# Side-chain swaps in an antibody Fv against a YolD-like protein

The target was a bacterial YolD-like family protein.

Target sequence: MERPVLSEEQFAEFEFVISSAVSEDMPLFFELYDDGFIREVSGRVVYVDHLRKEFRVKDNRGDTNFVKFADILNVKNAPSG

Starting Fv, with each chain numbered sequentially: VH: QVQLQESGPGLVAPSQSLSITCTVSGFSLTSYVVNWVRQPPGKGLEWLGMIFDDGSTDYNSALKSRLSISKDNSKSQVFLKMNSLHTDDTARYYCARLLLIFLRYWGQGTTVTVSS VL: DIVLTQSPASLSASVGETVTITCRASGNIDNVLAWYQQKQGKSPQLLVYYAKILLDGVPSRFSGSGSGTQYSLKINSLQPDDFGSYYCQHEYSNTITFGGGTKLEIK

Folding the sequences together gives this model.
């Protein structure tokens, strides 16, 4: 698949979901563009780097994932467990 | 419940080193970023540095040559070390946990007085 | 590096008044700004993040506003519990910067 271009409205929705989840210390589910494919990451946002435009996300395995703003296709609250 | 608690020496002589321990509970140090902030008496807040979930660190550039932040994930402890103390280093020292880039949870702080 | 300049440095006000505290950044910070309240003898507490979003549990009489380089915290109808010091904060390149603070005292 080609890299989709997200609207400003979609980014605003993502920012709201992320901010709300971080405020409540809740995990998130990300769908990411990865070289023509969709990759999934589930975890907690531990930091945001506004210079590099990426989130630091700690997943359920304990691994750190660097999630680029531009790669986010969708984000929502992750189910518990 | 997220809690942080600082423990330090109270009184330290000039030119010596400062060591403060932040003991955390309610979260894992392998999943969150912890910061150190100080406040001299009657003055504002000064950020000292942070230690990331993976153990990497960043420091206030003005103090970097004198600072070291480390942690022991298994003991839930974060450590601040500052060398070559001066009376201007007298302050209340806080540890705090990030939520994104914002300091959501703070310890009570511990006062360190640098005096001969 | 970004410098945050708060004004006024100190302010006296009465219960029931409305006050505004400002934070000016030396360059555009794109709403990457937080406000903290610190009551005397206590640790700072986060009030507002991303310039305008209130942390859950913060009274609605607090509001944040601004854009670019100019930001404000407004407190409507001051309560006795609102007196203390207020700090703005920015983050860039893994570096956290605080404003110099504004001390809000009872008149």
């Amino acid at each position: 698949m080609e890299r989709p271009v997200l609207s400003e409205e979609q980014f605003a929705e993502f920012e709201f979901v992320i901010s709300s989840a971080v405020s409540e210390d809740m995990p998130l589910f990300f769908e990411l563009y990865d070289d023509g494919f969709i990759r999934e990451v589930s975890g907690r946002v531990v930091y945001v780097d506004h210079l590099r435009k990426e989130f630091r996300v700690k997943d359920n395995r304990g691994d750190t994932n660097f999630v680029k703003f531009a790669d986010i296709l969708n984000v929502k609250n992750a189910p518990s467990g | 419940q997220v809690q942080l608690q600082e423990s330090g020496p109270g009184l330290v002589a000039p030119s010596q080193s400062l060591s403060i321990t932040c003991t955390v509970s309610g979260f894992s140090l392998t999943s969150y970023v912890v910061n150190w902030v100080r406040q001299p008496p009657g003055k504002g807040l000064e950020w000292l540095g942070m230690i990331f979930d993976d153990g990497s660190t960043d420091y206030n550039s003005a103090l970097k040559s004198r600072l070291s932040i480390s942690k022991d994930n298994s003991k839930s402890q974060v450590f601040l070390k500052m060398n070559s103390l001066h009376t201007d280093d007298t302050a209340r020292y806080y540890c705090a946990r990030l939520l994104l880039i914002f300091l959501r949870y703070w310890g009570q702080g511990t006062t360190v007085t640098v005096s001969s | 590096d970004i410098v945050l300049t708060q004004s006024p440095a100190s302010l006296s006000a009465s219960v029931g008044e409305t006050v505004t505290i400002t934070c000016r950044a030396s360059g555009n910070i794109d709403n990457v700004l937080a406000w903290y309240q610190q009551k005397q003898g206590k640790s700072p507490q986060l009030l507002v993040y991303y310039a305008k979003i209130l942390l859950d549990g913060v009274p609605s009489r607090f509001s944040g506003s601004g854009s670019g380089t100019q930001y404000s915290l407004k407190i409507n109808s001051l309560q006795p519990d609102d007196f203390g010091s207020y700090y703005c904060q920015h983050e860039y390149s893994n570096t956290i910067t605080f404003g110099g603070g504004t001390k809000l005292e009872i008149k």

All structures and binding changes reported here were computed predictions of each variant's interface, not measurements.

## 1. Heavy p.Ser31Pro and light p.Ile53Val

In the starting design, heavy Ser31 grazed target Val46 and Lys58, and light Ile53 only just reached target Ser19. Together, the swaps were predicted to make the Fv bind worse, so the starting design remained the current lead. The mutant could not be placed reliably on the target, leaving no contacts to explain the loss or assign it to either swap.

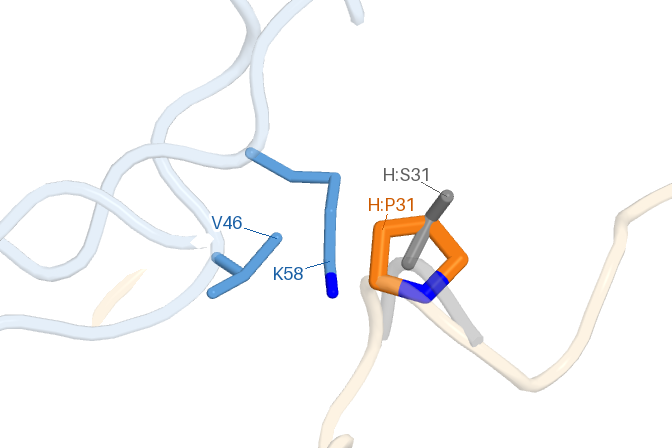
Heavy p.Ser31Pro laid onto the earlier pose near target Val46 and Lys58, with the old side chain gray, the new one orange and target residues blue. These views use one predicted model apiece and draw its polar contacts as dashes; the text counts only contacts that most of the models share.

## 2. Light p.Val32Ile and p.Ile53Arg

Light Val32 rested against target His50, while light Ile53 brushed target Ser19. For the mutant carrying both swaps, predicted association was favored, and it became the current lead. Light Ile32 kept the existing packing, and light Arg53 formed a salt bridge with target Glu15 and a hydrogen bond to target Ser19. A long cationic side chain plausibly suited this polar stretch of helix, although neither swap was tested alone.

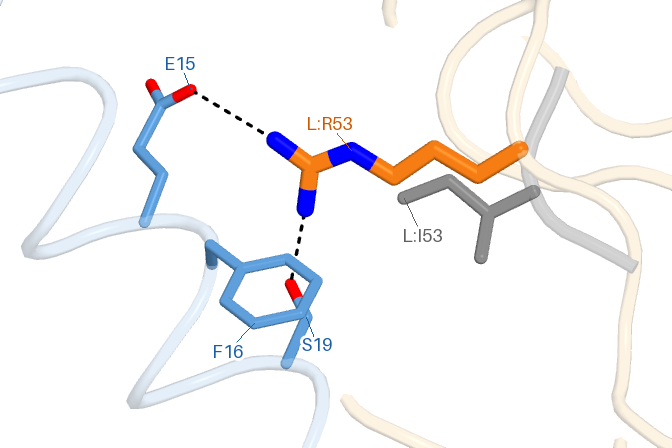
Light p.Ile53Arg beside target Glu15, Phe16 and Ser19.

## 3. Heavy p.Ser31Trp

Heavy Ser31, in CDR-H1, made only glancing contact with target Val46 and Lys58. With tryptophan there, the Fv was expected to bind much as before, and the swap was not kept. The indole lay against target Arg44 and Lys58, while heavy Tyr32 replaced heavy Asp53 against target Val46. Extra surface contact here apparently offered little net benefit.

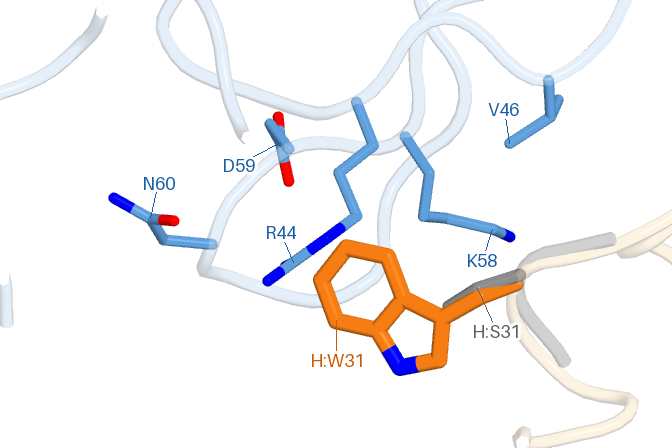
Heavy p.Ser31Trp among target Arg44, Val46, Lys58, Asp59 and Asn60.

## 4. Heavy p.Ile101Ser

Heavy Ile101, in CDR-H3, sat against the target strand residues Tyr47 and Val48. The predicted effect of serine on affinity was detrimental, and the current lead stood. Serine hydrogen-bonded to target His50 but gave up the strand contacts, and heavy Met50 also lost touch with target Tyr47. The polar bond probably could not repay the lost hydrophobic packing.

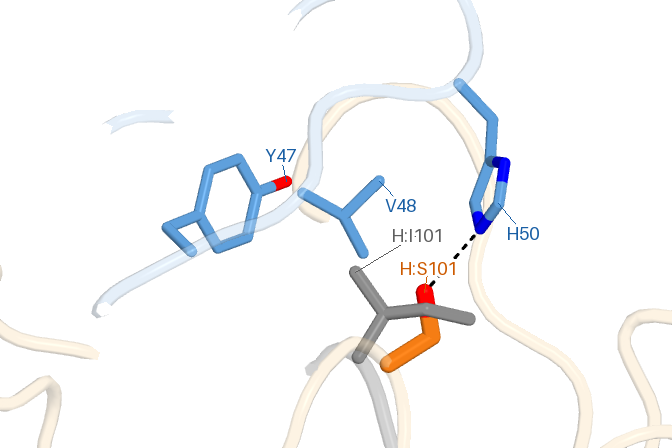
Heavy p.Ile101Ser beside target Tyr47, Val48 and His50.

## 5. Heavy p.Ser31Asp and light p.Ser93Asp

Both serines were marginal contacts, heavy Ser31 with target Val46 and Lys58, and light Ser93 with target Leu51. The paired swaps made the Fv bind better in the prediction, and both were carried forward. Light Asp93, in CDR-L3, settled against target Leu51 and formed a salt bridge with target Arg52, whereas heavy Asp31 stayed peripheral. Heavy Arg97 also paired with target Asp25. Better charge complementarity was a likely cause, though each swap's share was unresolved.

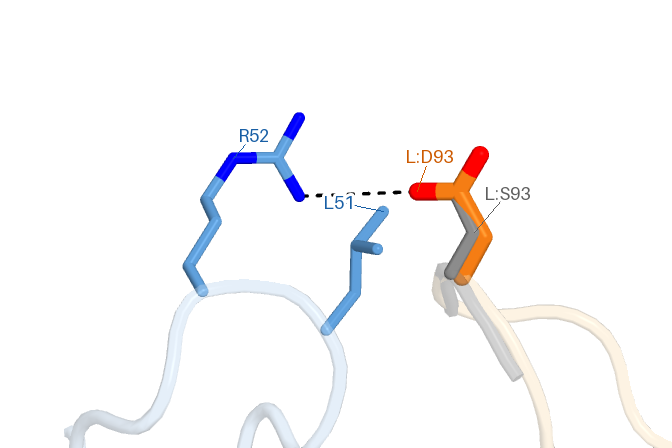
Light p.Ser93Asp with target Leu51 and Arg52.

## 6. Heavy p.Ile101Val

This swap shortened heavy Ile101, which lay on target Tyr47 and Val48, by one carbon. Modelled association was favored over that of the current lead, which the mutant replaced. Valine retained both contacts and added target His50. Heavy Leu100 now reached target Ser19 and light Arg53 met target Phe16, although heavy Asp53 lost its hydrogen bond to target Thr64. A smaller, still hydrophobic side chain may have let the surfaces fit more closely.

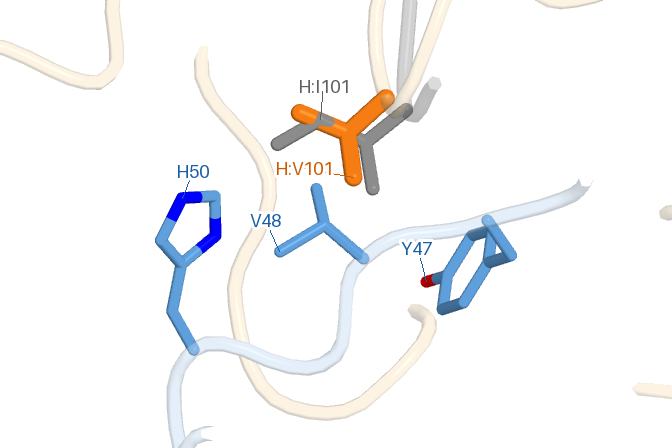
Heavy p.Ile101Val beside target Tyr47, Val48 and His50.

## 7. Light p.Ile32Tyr

Light Ile32, in CDR-L1, leaned on the target loop residue His50. With tyrosine, the Fv was predicted to bind far less avidly, and the swap was discarded. The new ring still touched target His50, but light Tyr50 lost both its hydrogen bond and its packing there and met target Ser19 instead. Added bulk probably disturbed the fit around the histidine. New hydrogen bonds, from light Glu91 to target His50 and heavy Asp53 to target Thr64, did not appear to compensate.

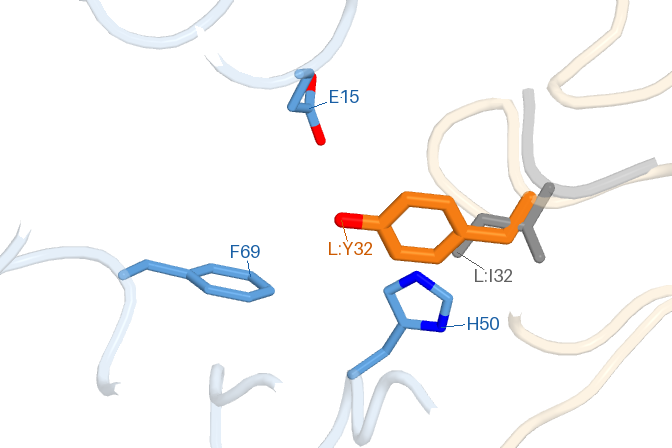
Light p.Ile32Tyr with target Glu15, His50 and Phe69.

## 8. Heavy p.Leu99Phe

Heavy Leu99, in CDR-H3, covered Val22 and Ser23 on the target helix. Essentially no effect on affinity was expected from phenylalanine, so leucine was retained. The ring covered the same residues. Heavy Arg104 gained a hydrogen bond to the backbone of target Ser23 and light Arg53 regained its salt bridge with target Glu15, but heavy Val33 lost its packing against target Tyr47. These changes may have offset one another.

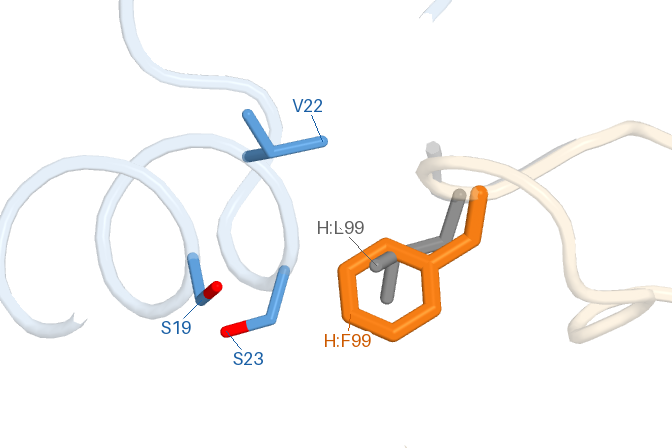
Heavy p.Leu99Phe beside target Ser19, Val22 and Ser23.

## 9. Light p.Asn94His

Light Asn94, in CDR-L3, lay against target Tyr47 and hydrogen-bonded to it. Histidine was computed to make the Fv bind better and entered the current lead. It preserved the packing, with a hydrogen bond that now involved the backbone. Light Glu91 also closed onto target Tyr47, while heavy Val33 lost that contact. The imidazole may have given the tyrosine ring a better-fitting neighbor.

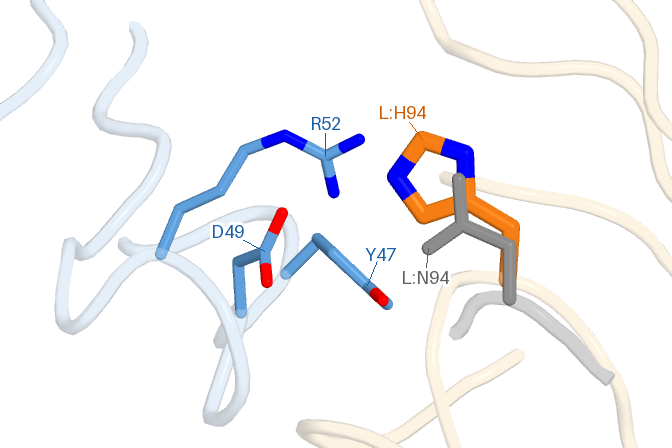
Light p.Asn94His with target Tyr47, Asp49 and Arg52.

## 10. Heavy p.Asp54Ser and p.Leu100Arg

Heavy Asp54 formed a salt bridge with target Arg56, and heavy Leu100 nestled among target Ser19, Val22 and Val48. For the double mutant, predicted association was strongly disfavored, and neither swap was kept. Heavy Ser54 had no stable partner, and heavy Asp53 also lost its bridge to target Arg56. Heavy Arg100 hydrogen-bonded to the backbone of target Ile18 while still lying against both valines. Lost charge pairing, a charge placed in a hydrophobic patch, or both could have been responsible.

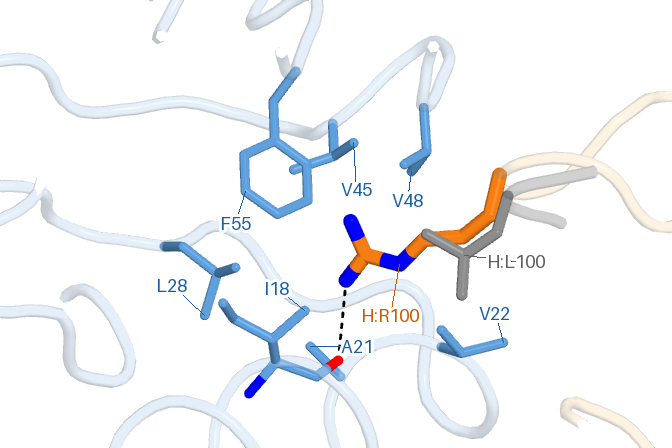
Heavy p.Leu100Arg among target residues including Ile18, Val22, Val45 and Val48.

## 11. Heavy p.Tyr32Leu and p.Asp53Ser

Heavy Tyr32 skimmed target Asp25, Arg44 and Val46. Heavy Asp53, in CDR-H2, rested on target Val46 and formed salt bridges with target Arg56 and Lys58. With both swaps, the Fv was expected to bind much less avidly, and the current lead was unchanged. Heavy Leu32 made no lasting contact, and heavy Ser53 only grazed the target. The salt bridge from heavy Asp54 to target Arg56 and the hydrogen bond between light His94 and target Tyr47 also disappeared. Losing the acidic anchor was a plausible cause, but removing the tyrosine may have contributed.

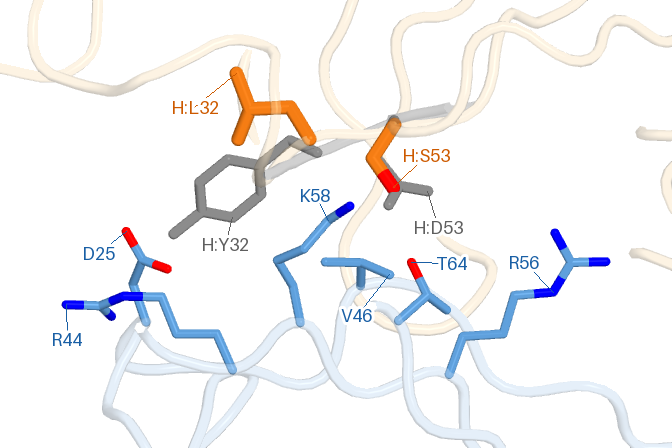
Heavy p.Asp53Ser and p.Tyr32Leu with target Asp25, Arg44, Val46, Arg56, Lys58 and Thr64.

## 12. Heavy p.Leu99Phe alongside light His94

Heavy Leu99, still against target Val22 and Ser23, was again replaced by phenylalanine. The predicted effect on affinity was beneficial, and this mutant became the current lead. The ring kept the same partners, and heavy Arg104 again hydrogen-bonded to the backbone of target Ser23. Only light His94 distinguished this sequence from mutant 8. Because the contact between heavy Val33 and target Tyr47 had already gone, the swap perhaps cost less, although the contacts did not settle the question.

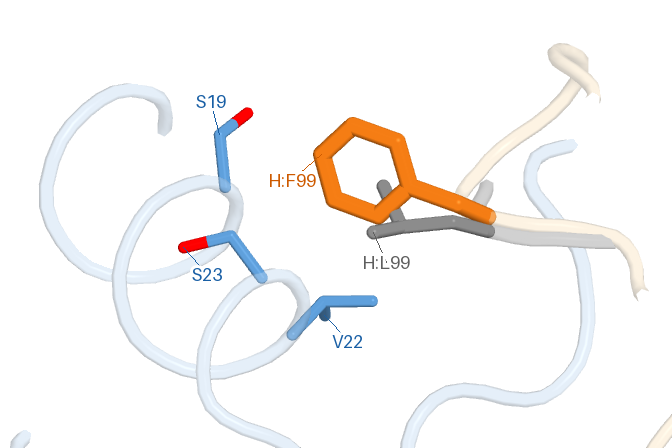
Heavy p.Leu99Phe with target Ser19, Val22 and Ser23.

## 13. Heavy p.Asp53Glu and light p.Tyr50Lys

Heavy Asp53 engaged target Val46, Arg56 and Lys58, while light Tyr50, in CDR-L2, held target His50 through packing and a hydrogen bond. The swaps were predicted to make the Fv bind far worse and were dropped. In a different modelled pose, heavy Glu53 merely brushed target Arg52, and light Lys50 met target Asp63 by a salt bridge, the Thr64 backbone by a hydrogen bond and Phe66 by packing. This shift suggested that the original arrangement had been destabilized, without showing which swap mattered more.

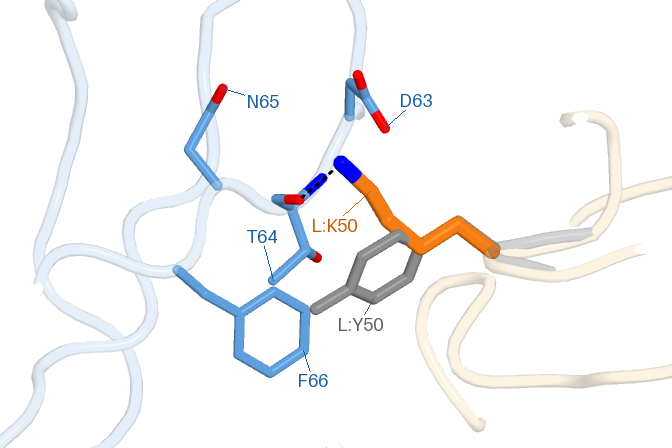
Light p.Tyr50Lys, with the old binder laid onto the new pose, near target Asp63, Thr64, Asn65 and Phe66.

## 14. Heavy p.Val33Leu

Heavy Val33, in CDR-H1, scarcely reached target Val46. For the leucine mutant, computed association was disfavored relative to the current lead, which was retained. Leucine pressed against target Val46 and Tyr47, and heavy Tyr32 against target Asp25, but heavy Asp53 lost its packing with target Val46. The longer side chain may have gained its contacts by crowding that aspartate.

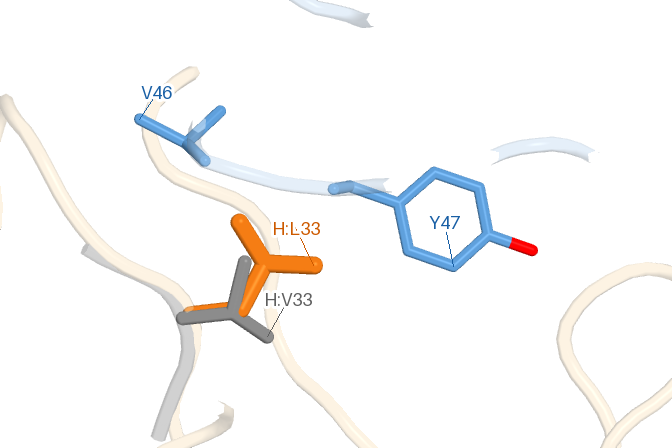
Heavy p.Val33Leu beside target Val46 and Tyr47.

## 15. Heavy p.Val101Gly

Heavy Val101 fitted against target Tyr47, Val48 and His50. With glycine, the Fv was predicted to bind less avidly, so valine stayed. Glycine made no persistent contact, and neighboring heavy Leu100 lost hold of target Val48. As with serine at this position, missing hydrophobic packing was the likely cost, perhaps compounded by a more flexible loop.

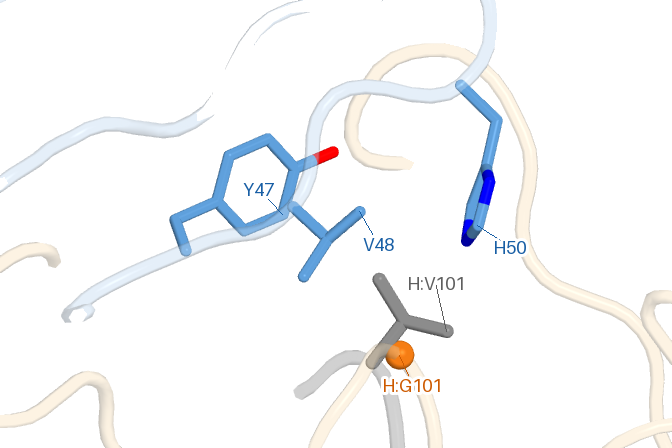
Heavy p.Val101Gly beside target Tyr47, Val48 and His50.

## 16. Heavy p.Asp53Tyr

Heavy Asp53, which lay on target Val46 and paired with target Arg56 and Lys58, was here changed alone. The expected effect on affinity was severely detrimental, and the swap was rejected. Tyrosine kept the packing and hydrogen-bonded to target Arg56 but could not form salt bridges. Heavy Phe52 and Asp54 also lost their interactions with that arginine. Although heavy Asp31 now paired with target Lys58, the basic patch appeared to favor a compact acid at heavy position 53.

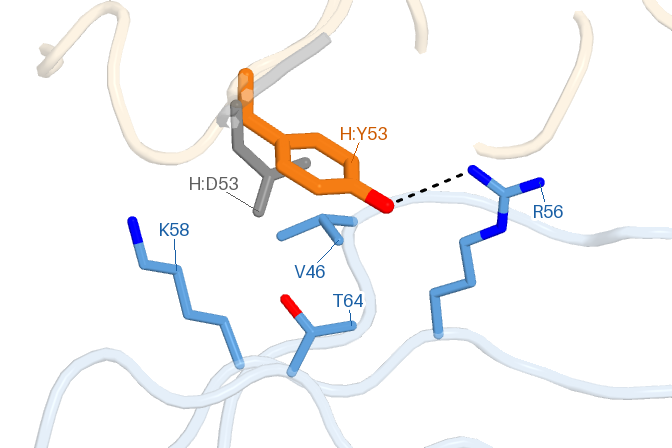
Heavy p.Asp53Tyr with target Val46, Arg56, Lys58 and Thr64.

## Final design and target preferences

Mutant 12 was the best overall, with a confidently modelled interface and far better predicted binding than the start. It carried heavy p.Ser31Asp, p.Leu99Phe and p.Ile101Val, with light p.Val32Ile, p.Ile53Arg, p.Ser93Asp and p.Asn94His.

Final sequence: VH: QVQLQESGPGLVAPSQSLSITCTVSGFSLTDYVVNWVRQPPGKGLEWLGMIFDDGSTDYNSALKSRLSISKDNSKSQVFLKMNSLHTDDTARYYCARLFLVFLRYWGQGTTVTVSS VL: DIVLTQSPASLSASVGETVTITCRASGNIDNILAWYQQKQGKSPQLLVYYAKRLLDGVPSRFSGSGSGTQYSLKINSLQPDDFGSYYCQHEYDHTITFGGGTKLEIK

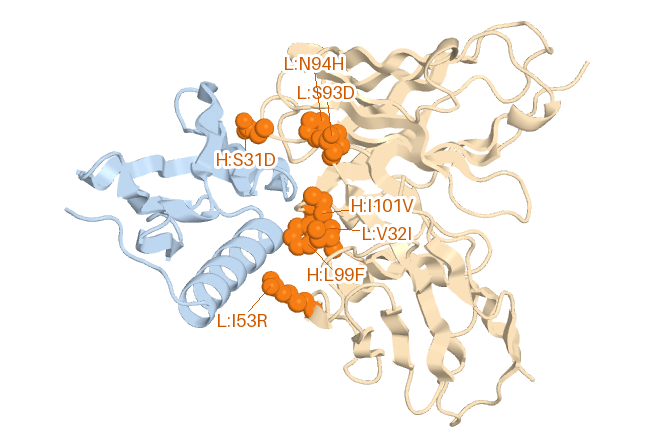
The final complex, with the target pale blue, the binder pale orange and side chains that differ from the start as orange spheres.

The predictions favored a closely fitted hydrophobic center. Heavy Phe99 and Leu100 covered the target helix around Val22, and heavy position 101 preferred valine to the larger isoleucine, with serine and glycine both unfavorable. Heavy Phe52 and Leu98 joined light Glu91 and His94 around target Tyr47, while light Ile32 and Tyr50 held target His50.

Around this center, the predictions favored complementary charges: aspartates at heavy 53 and 54 for the target Arg56 and Lys58 patch, aspartate at light 93 for target Arg52, and arginine at light 53 for target Glu15. The last two were introduced only in paired swaps.

The predictions argued against extra bulk at light 32 or heavy 33, and against every mutant that replaced heavy Asp53. Positive charges at heavy 100 or light 50 also warranted caution, although neither was tested alone. Added contacts tended to be favored only when the existing salt bridges and central packing survived.